The target is the bacterial RNA polymerase sigma-H factor.

Target sequence: MKDFDSIYREFQPKIYRYLSNLINEAEALDLTQAVFLKVSKSLEGFRGEASPATWIYRIATNTAHDHACSALAQQKRSELQLDEDASLDDFPDHGTPGTDSEYIRREMNACIRGVVDQLPEGYRTVLLLSDFEELTNPEIAEILNISIDTVKIRLHRGRTELRKAMESQCSLYHDERNELMCDRKPK

Starting binder: MSRREKVVEEVASFMPVDPDDFMVILFVAAALSEYGQDDAALEERRRVKRRVLERLRERRAAQ

Here is the predicted structure of the unmutated complex.
């Protein structure tokens, strides 16, 4: 019980962030609860483990994968995505937008988020574990039950796909016309 | 100029004055797509991210 409370307190924010980026914020809440329910039921099996982080992230990744494969999860995901996007009660910015640079920044940000959402799940997962959660390759390999070499391959391919999509679909760098572009008709 | 410094300059040149971490992390990941994928590369990405944020802070201060 004491071990569960400290595990929950330390890891709940990390798992929520991870699942929010892997799936979306609305589904992440339910999935995080499911993860820690599994953790509470398996705590005795864990006490022999060397790393709570890899164990908990493994449960989180498996839970997200099982959820994403469900027909119900796909329907719920569509509804929750609409809810998050439709209610930007957050300020458009805290400063006065009055320049083309602020508008271009918003367009660039939206394009980049779209590129990440379209990455294959396997590539997106290793990118999130490595670049956002800052886990090591051995930790990621243990989490995903794959070889360290496979982790390295997926990271390389995922980062390459990210770069290609940003350069080709978003035109976020100057093109040969010296324009900062993110056109309204992406594919 | 070092390889790291070139990446820092490239990423910073495309950032707005006050980007969120999501943008910085993704641009660093894209800029380093051809780096090694070992744990030393993870530390290098963290270092590059920190340097980009420092460069952007310096740019704000110069305004």
């Amino acid at each position: 019980m004491k071990d569960f409370d400290s595990i929950y307190r330390e890891f709940q924010p990390k798992i929520y962030r991870y699942l929010s980026n892997l799936i979306n914020e609305a589904e992440a809440l339910d999935l995080t609860q499911a993860v820690f329910l599994k953790v509470s039921k398996s705590l005795e099996g864990f006490r022999g483990e060397a790393s709570p982080a890899t164990w908990i992230y493994r449960i989180a990744t498996n839970t997200a994968h099982d959820h994403a494969c469900s027909a119900l999860a796909q329907q719920k995901r569509s509804e929750l995505q609409l809810d998050e996007d439709a209610s930007l009660d957050d300020f458009p910015d805290h400063g006065t937008p009055g320049t083309d640079s602020e508008y271009i920044r918003r367009e660039m940000n939206a394009c980049i988020r779209g590129v990440v959402d379209q990455l294959p799940e396997g590539y997106r997962t290793v990118l999130l574990l490595s670049d956002f959660e800052e886990l090591t390759n051995p930790e990621i390999a243990e989490i995903l039950n794959i070889s360290i070499d496979t982790v390295k391959i997926r990271l390389h391919r995922g980062r390459t796909e990210l770069r290609k999509a940003m350069e080709s679909q978003c035109s976020l760098y100057h093109d040969e016309r010296n324009e900062l572009m993110c056109d309204r008709k992406p594919k | 100029m070092s390889r790291r410094e070139k990446v820092v300059e490239e990423v910073a040149s495309f950032m707005p004055v006050d980007p969120d971490d999501f943008m910085v992390i993704l641009f660093v990941a894209a800029a380093l797509s051809e780096y090694g994928q070992d744990d030393a590369a993870l530390e290098e990405r963290r270092r590059v991210k920190r340097r980009v944020l420092e460069r952007l802070r310096e740019r704000r201060a110069a305004q």

All structures and binding outcomes here are computed predictions, not measurements.

Does D39E weaken or strengthen binding, given that Asp39, in the binder's third helix, hydrogen-bonds to the backbone of target Asn137? Predicted binding weakens sharply. The mutant cannot be placed reliably on the target. The longer side chain may fit poorly, but no contacts are available to confirm that.

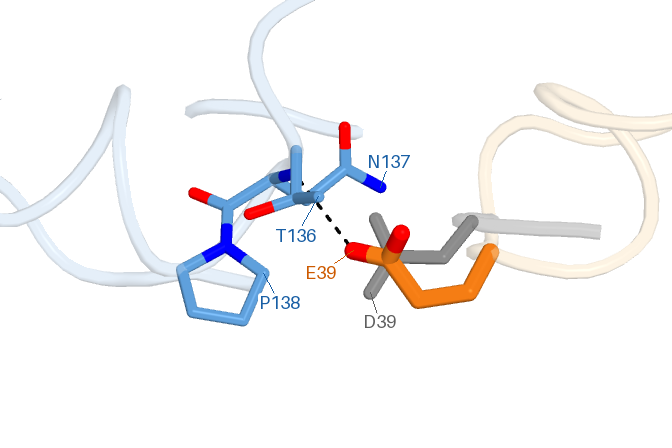
D39E beside target Thr136, Asn137 and Pro138, with the old side chain gray, the new one orange and the target's residues blue. These views use one predicted model apiece and draw its polar contacts as dashes; only those that persist from model to model count as bonds in the text.

Glu10, in the binder's first helix, has no lasting contact with the target. Would we expect E10L to bind less well than the starting design? Yes, far weaker binding is expected. No dependable binding arrangement emerges, and the contacts do not explain why.

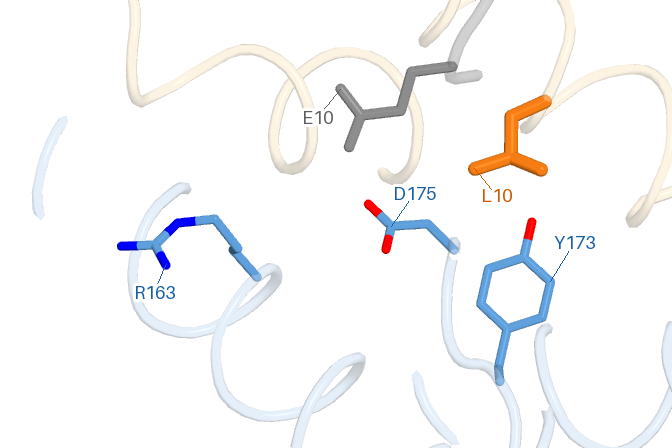
E10L, shown with target Arg163, Tyr173 and Asp175.

Ile25, in the binder's second helix, rests against target Asp131 and Phe132. Would I25A hurt how the binder sticks? No, it is predicted to help, and this mutant becomes the incumbent, the best design so far. Ala25 only grazes those residues, while binder Phe14, Ala29 and Ala30 gain contacts with target Leu172, Asp131 and Leu162, respectively. Removing bulk may let the helix settle more snugly.

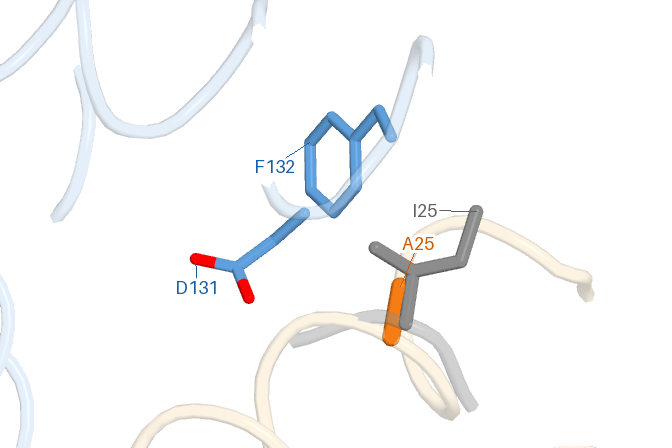
I25A beside target Asp131 and Phe132.

Binder Ala30 lies against target Leu162, Arg163 and Met166. Can you tell whether binding gets worse or better with A30I? Most likely neither, by prediction, so alanine stays. Ile30 keeps Leu162 and Arg163 but exchanges Met166 for target Ile112. Contacts also shift elsewhere, and the gains and losses may cancel.

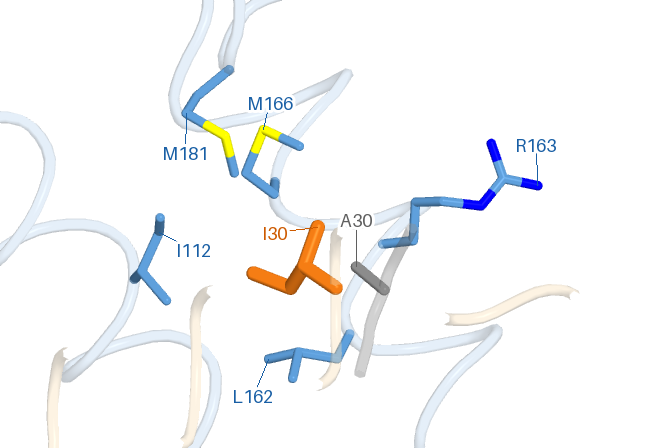
A30I among target Ile112, Leu162, Arg163 and Met166.

Binder Phe14 sits against target Leu172, His174 and Leu180, while Asp38, in a binder loop, brushes target Asn137 and Lys152. Does F14Y+D38E weaken or strengthen binding? It greatly weakens predicted binding, and the pair is dropped. The mutant's placement is too uncertain to interpret, and this result alone cannot assign blame to either mutation.

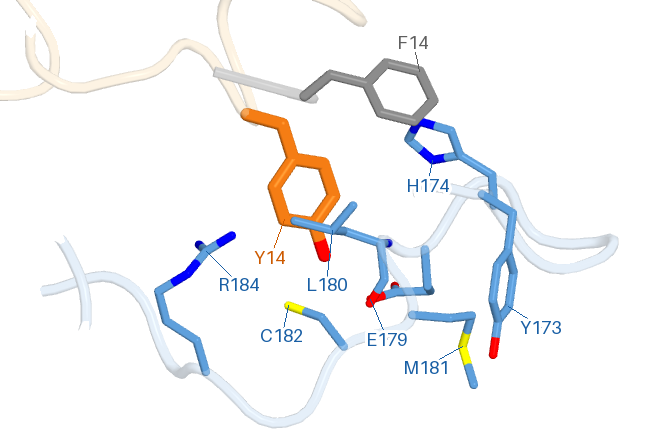
F14Y, overlaid on the earlier design's pose, near target Tyr173, His174 and Leu180.

Would we anticipate weaker binding from A30D, which puts a charge where the binder's alanine meets target Leu162, Arg163 and Met166? Yes, much weaker binding is predicted, with no reliable fit to the target. Despite the nearby arginine, the likely problem is the cost of stripping water from a carboxylate in a largely nonpolar site.

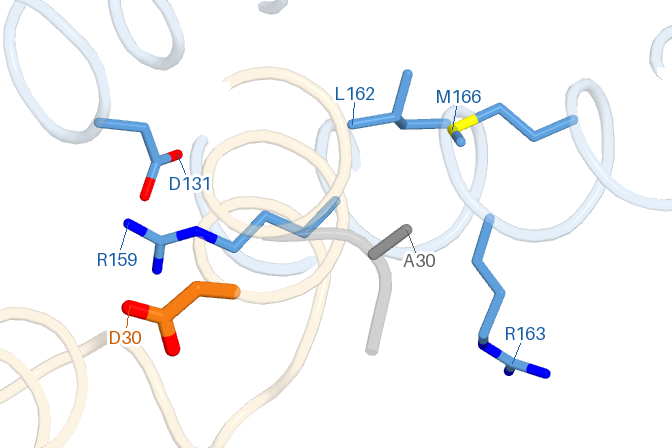
A30D, overlaid on the earlier design's pose, near target Leu162, Arg163 and Met166.

Would F14Y alone hurt, adding a hydroxyl to the binder ring that meets target Leu172, His174 and Leu180? No real effect is predicted, and the incumbent stands. Tyr14 lightly touches target Met108, Leu172 and Leu180; elsewhere a hydrogen bond appears, while a salt bridge and a packing contact disappear. This points to D38E, alone or in combination, as the trouble in the earlier pair.

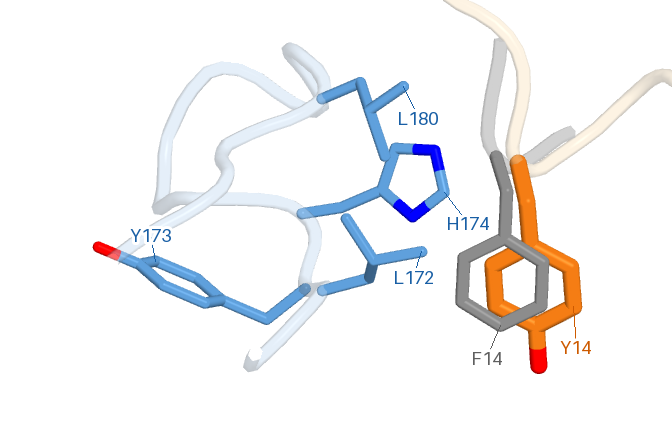
F14Y beside target Leu172, Tyr173, His174 and Leu180.

Leu26, in the binder's second helix, nestles against target Ile112, Val116 and Leu162. Does binding get worse or better with L26A? Better, according to the prediction, and the mutation is kept. Ala26 only skims target Ile112, Phe132, Leu162 and Met166. Binder Met23 loses Ile112, but binder Lys49 gains a hydrogen bond to the backbone of target Asp131. As at position 25, a smaller residue may improve the overall seating.

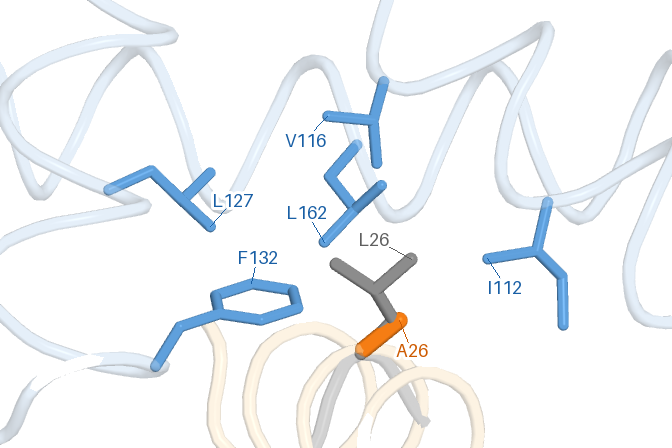
L26A among target Ile112, Val116, Phe132 and Leu162.

Binder Phe27 contacts target Met108, Ile112, Met166 and Leu172, and binder Arg46 holds target Glu134 through packing, a salt bridge and a hydrogen bond to its backbone. Does F27M+R46K weaken or strengthen binding? It strengthens predicted binding, and both mutations join the incumbent. Met27 retains all those partners except Met108, while Lys46 simply rests against Glu134. Flexible methionine may suit the nonpolar patch better than a rigid ring, though the two mutations' effects cannot be separated.

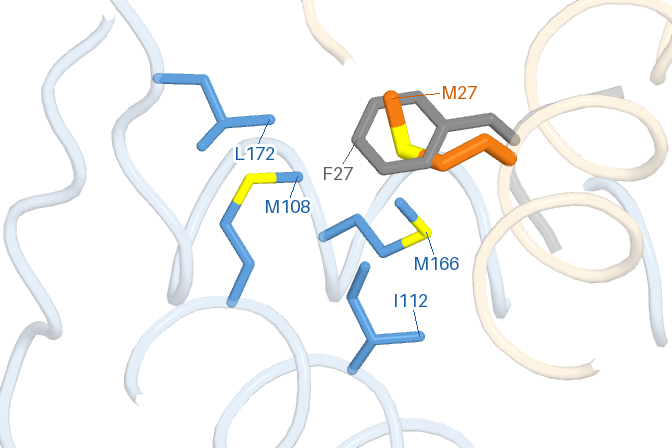
F27M among target Met108, Ile112, Met166 and Leu172.

Binder Ala29 touches target Asp131. Should we expect A29I to bind less well than the incumbent? Yes, a large loss is predicted. Ile29 reaches target Arg159 and Leu162 as well, but binder Phe14, Met27 and Ala30 lose target Leu172, Met166 and Leu162, respectively. The branched side chain probably wedges the surfaces apart.

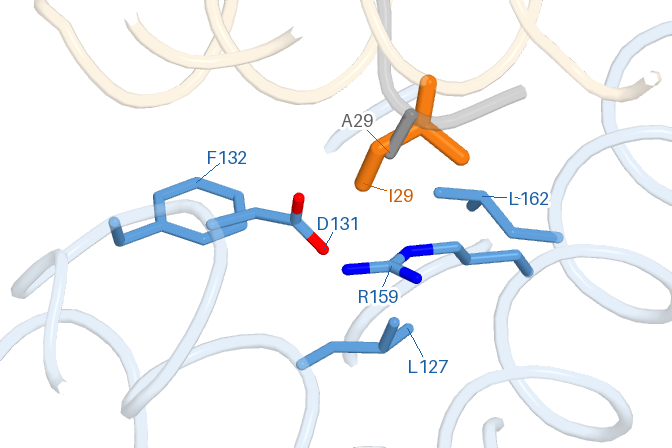
A29I among target Asp131, Phe132, Arg159 and Leu162.

Binder Ser33 contacts target Arg159 and hydrogen-bonds to target Arg163, while binder Arg45 lies against Arg159 despite their like charges. Would S33D+R45W hurt? Yes, it is predicted to hurt badly. Asp33 hydrogen-bonds to target Thr160 instead, Trp45 moves onto target Asp131 and Glu134, and the losses elsewhere include binder Asp20's salt bridge to target Arg113. The charges look more complementary on paper, yet the pair seems to disturb the fit, and either mutation could be responsible.

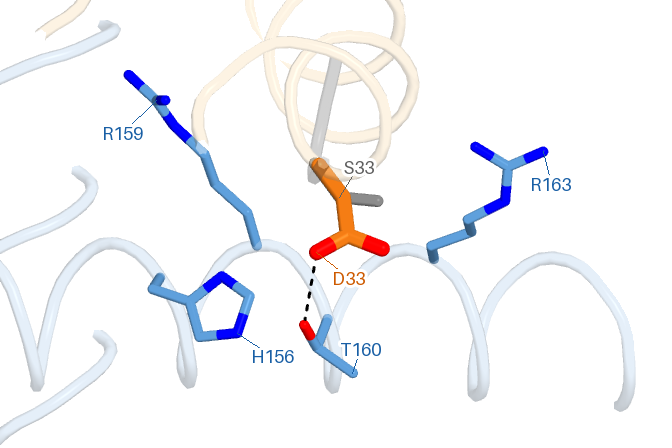
S33D near target His156, Arg159, Thr160 and Arg163.

Can you say whether binding gets worse or better with A30V, where the binder's alanine still meets target Leu162, Arg163 and Met166? The prediction says neither, so the incumbent remains. Val30 keeps the same partners. Taken with isoleucine and aspartate, this suggests a site that tolerates extra nonpolar bulk without rewarding it, and rejects negative charge.

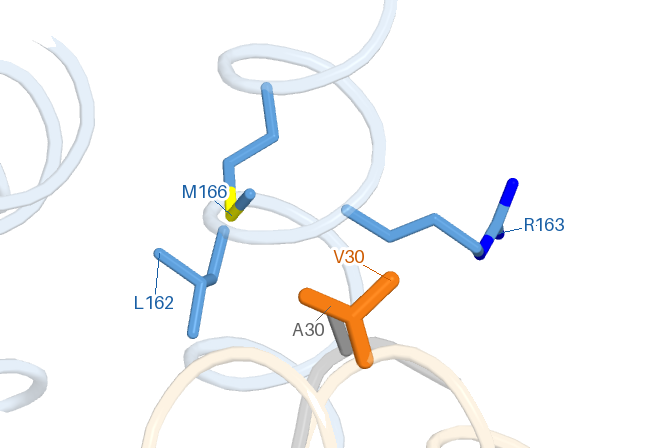
A30V beside target Leu162, Arg163 and Met166.

Binder Glu34 forms a salt bridge with target Arg163, and binder Leu42 touches target Thr136. Does E34D+L42F weaken or strengthen binding? Neither; predicted binding holds steady, and the pair is not kept. Asp34 loses the bridge, Phe42 spreads across target Glu134, Leu135 and Thr136, and binder Gln37 and Asp39 lose hydrogen bonds. Broader packing may offset the lost polar contacts.

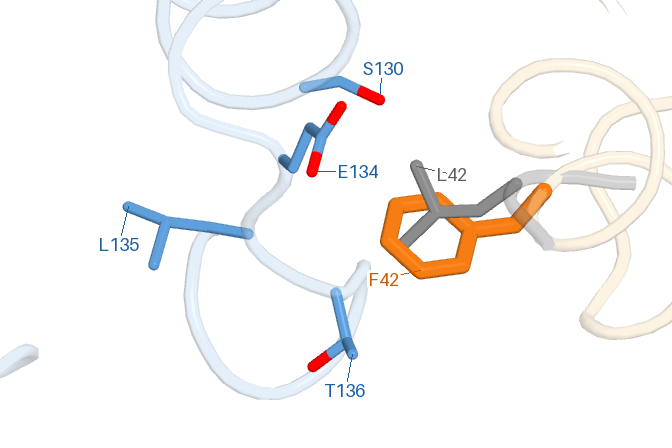
L42F beside target Ser130, Glu134, Leu135 and Thr136.

Binder Phe14 now rests on target Leu172 and His174, and binder Leu42 on target Thr136. Would we anticipate F14Q+L42F binding less well than the incumbent? No, better binding is predicted, and both mutations are kept. Gln14 just brushes target Met108, Leu172 and Leu180, Phe42 again covers target Glu134 through Thr136, and binder Val17 gains target Ser101. The ring may pay off when binder Glu34 is retained, but glutamine could also contribute. Binder Asp39 loses its hydrogen bond here, so losing that bond is unlikely to explain the D39E result by itself.

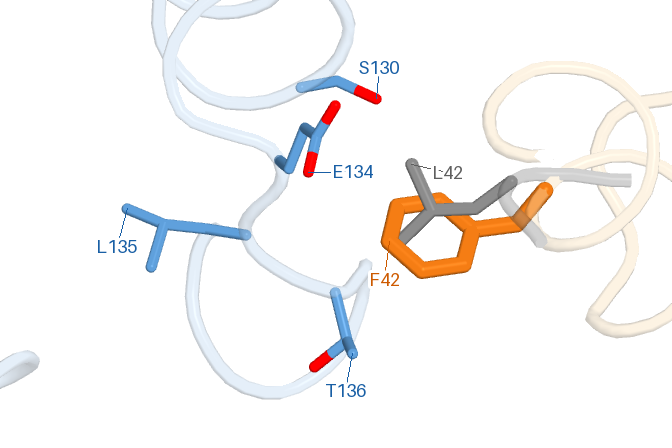
L42F in the F14Q+L42F mutant, with target Ser130, Glu134, Leu135 and Thr136.

Binder Lys49 hydrogen-bonds to the backbone of target Asp131 and forms a salt bridge with target Glu134. Would K49Y hurt how the binder sticks? Yes, it is predicted to hurt, so lysine stays. Tyr49 makes only glancing contact with Glu134, and binder Val17 loses target Ser101. A neutral ring presumably cannot replace a positive charge at this acidic patch.

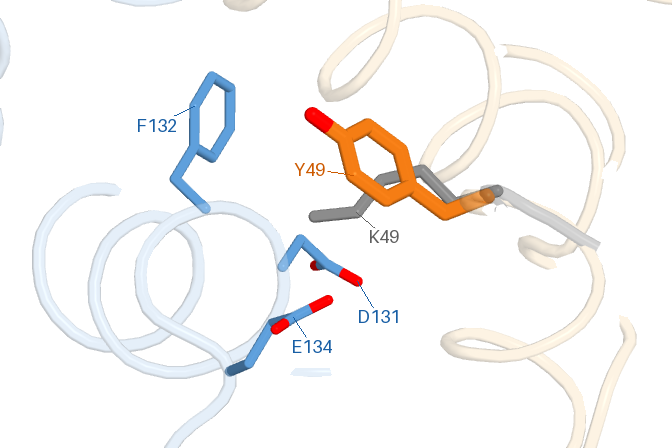
K49Y near target Asp131, Phe132 and Glu134.

The best design overall carries F14Q+I25A+L26A+F27M+L42F+R46K and is predicted to bind far better than the start, with a confidently modelled interface.

Final sequence: MSRREKVVEEVASQMPVDPDDFMVAAMVAAALSEYGQDDAAFEERKRVKRRVLERLRERRAAQ

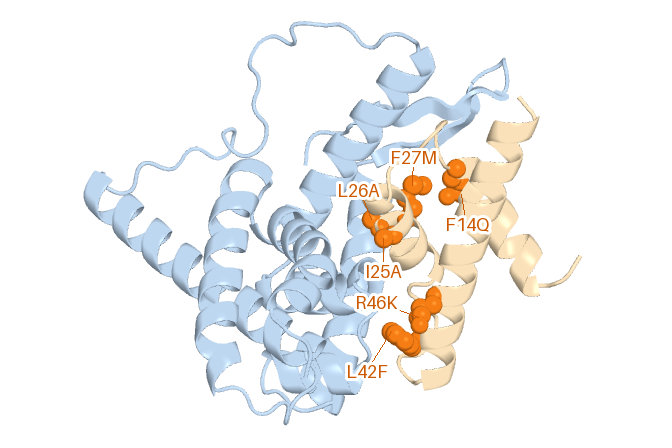
The whole final complex, with the target pale blue, the binder pale orange and the side chains that differ from the start as orange spheres.

What, then, does this target want from a binder? The predictions favor a nonpolar second helix, with binder Phe22, Met23 and Met27 covering the target surface around Met108, Ile112, Val116 and Phe132. Beside these larger residues they favor small ones: alanine at binder positions 25, 26 and 29, and alanine, valine or isoleucine at 30.

Around that core, the favored design keeps binder Ser33 and Glu34 as polar partners for target Arg163, and binder Gln37 against target Asn137, Lys152 and His156. Its third helix lays Phe42 over target Glu134 through Thr136 and sets Lys46 and Lys49 beside Glu134, although Phe42 and Lys46, like Gln14 and Met27, were tested only in pairs. In the binder, the predictions argue against bulk at 29, negative charge at 30, tyrosine in place of Lys49, and S33D+R45W. They also urge caution with seemingly harmless changes, such as lengthening the aspartates at 38 and 39 or turning Glu10 into leucine.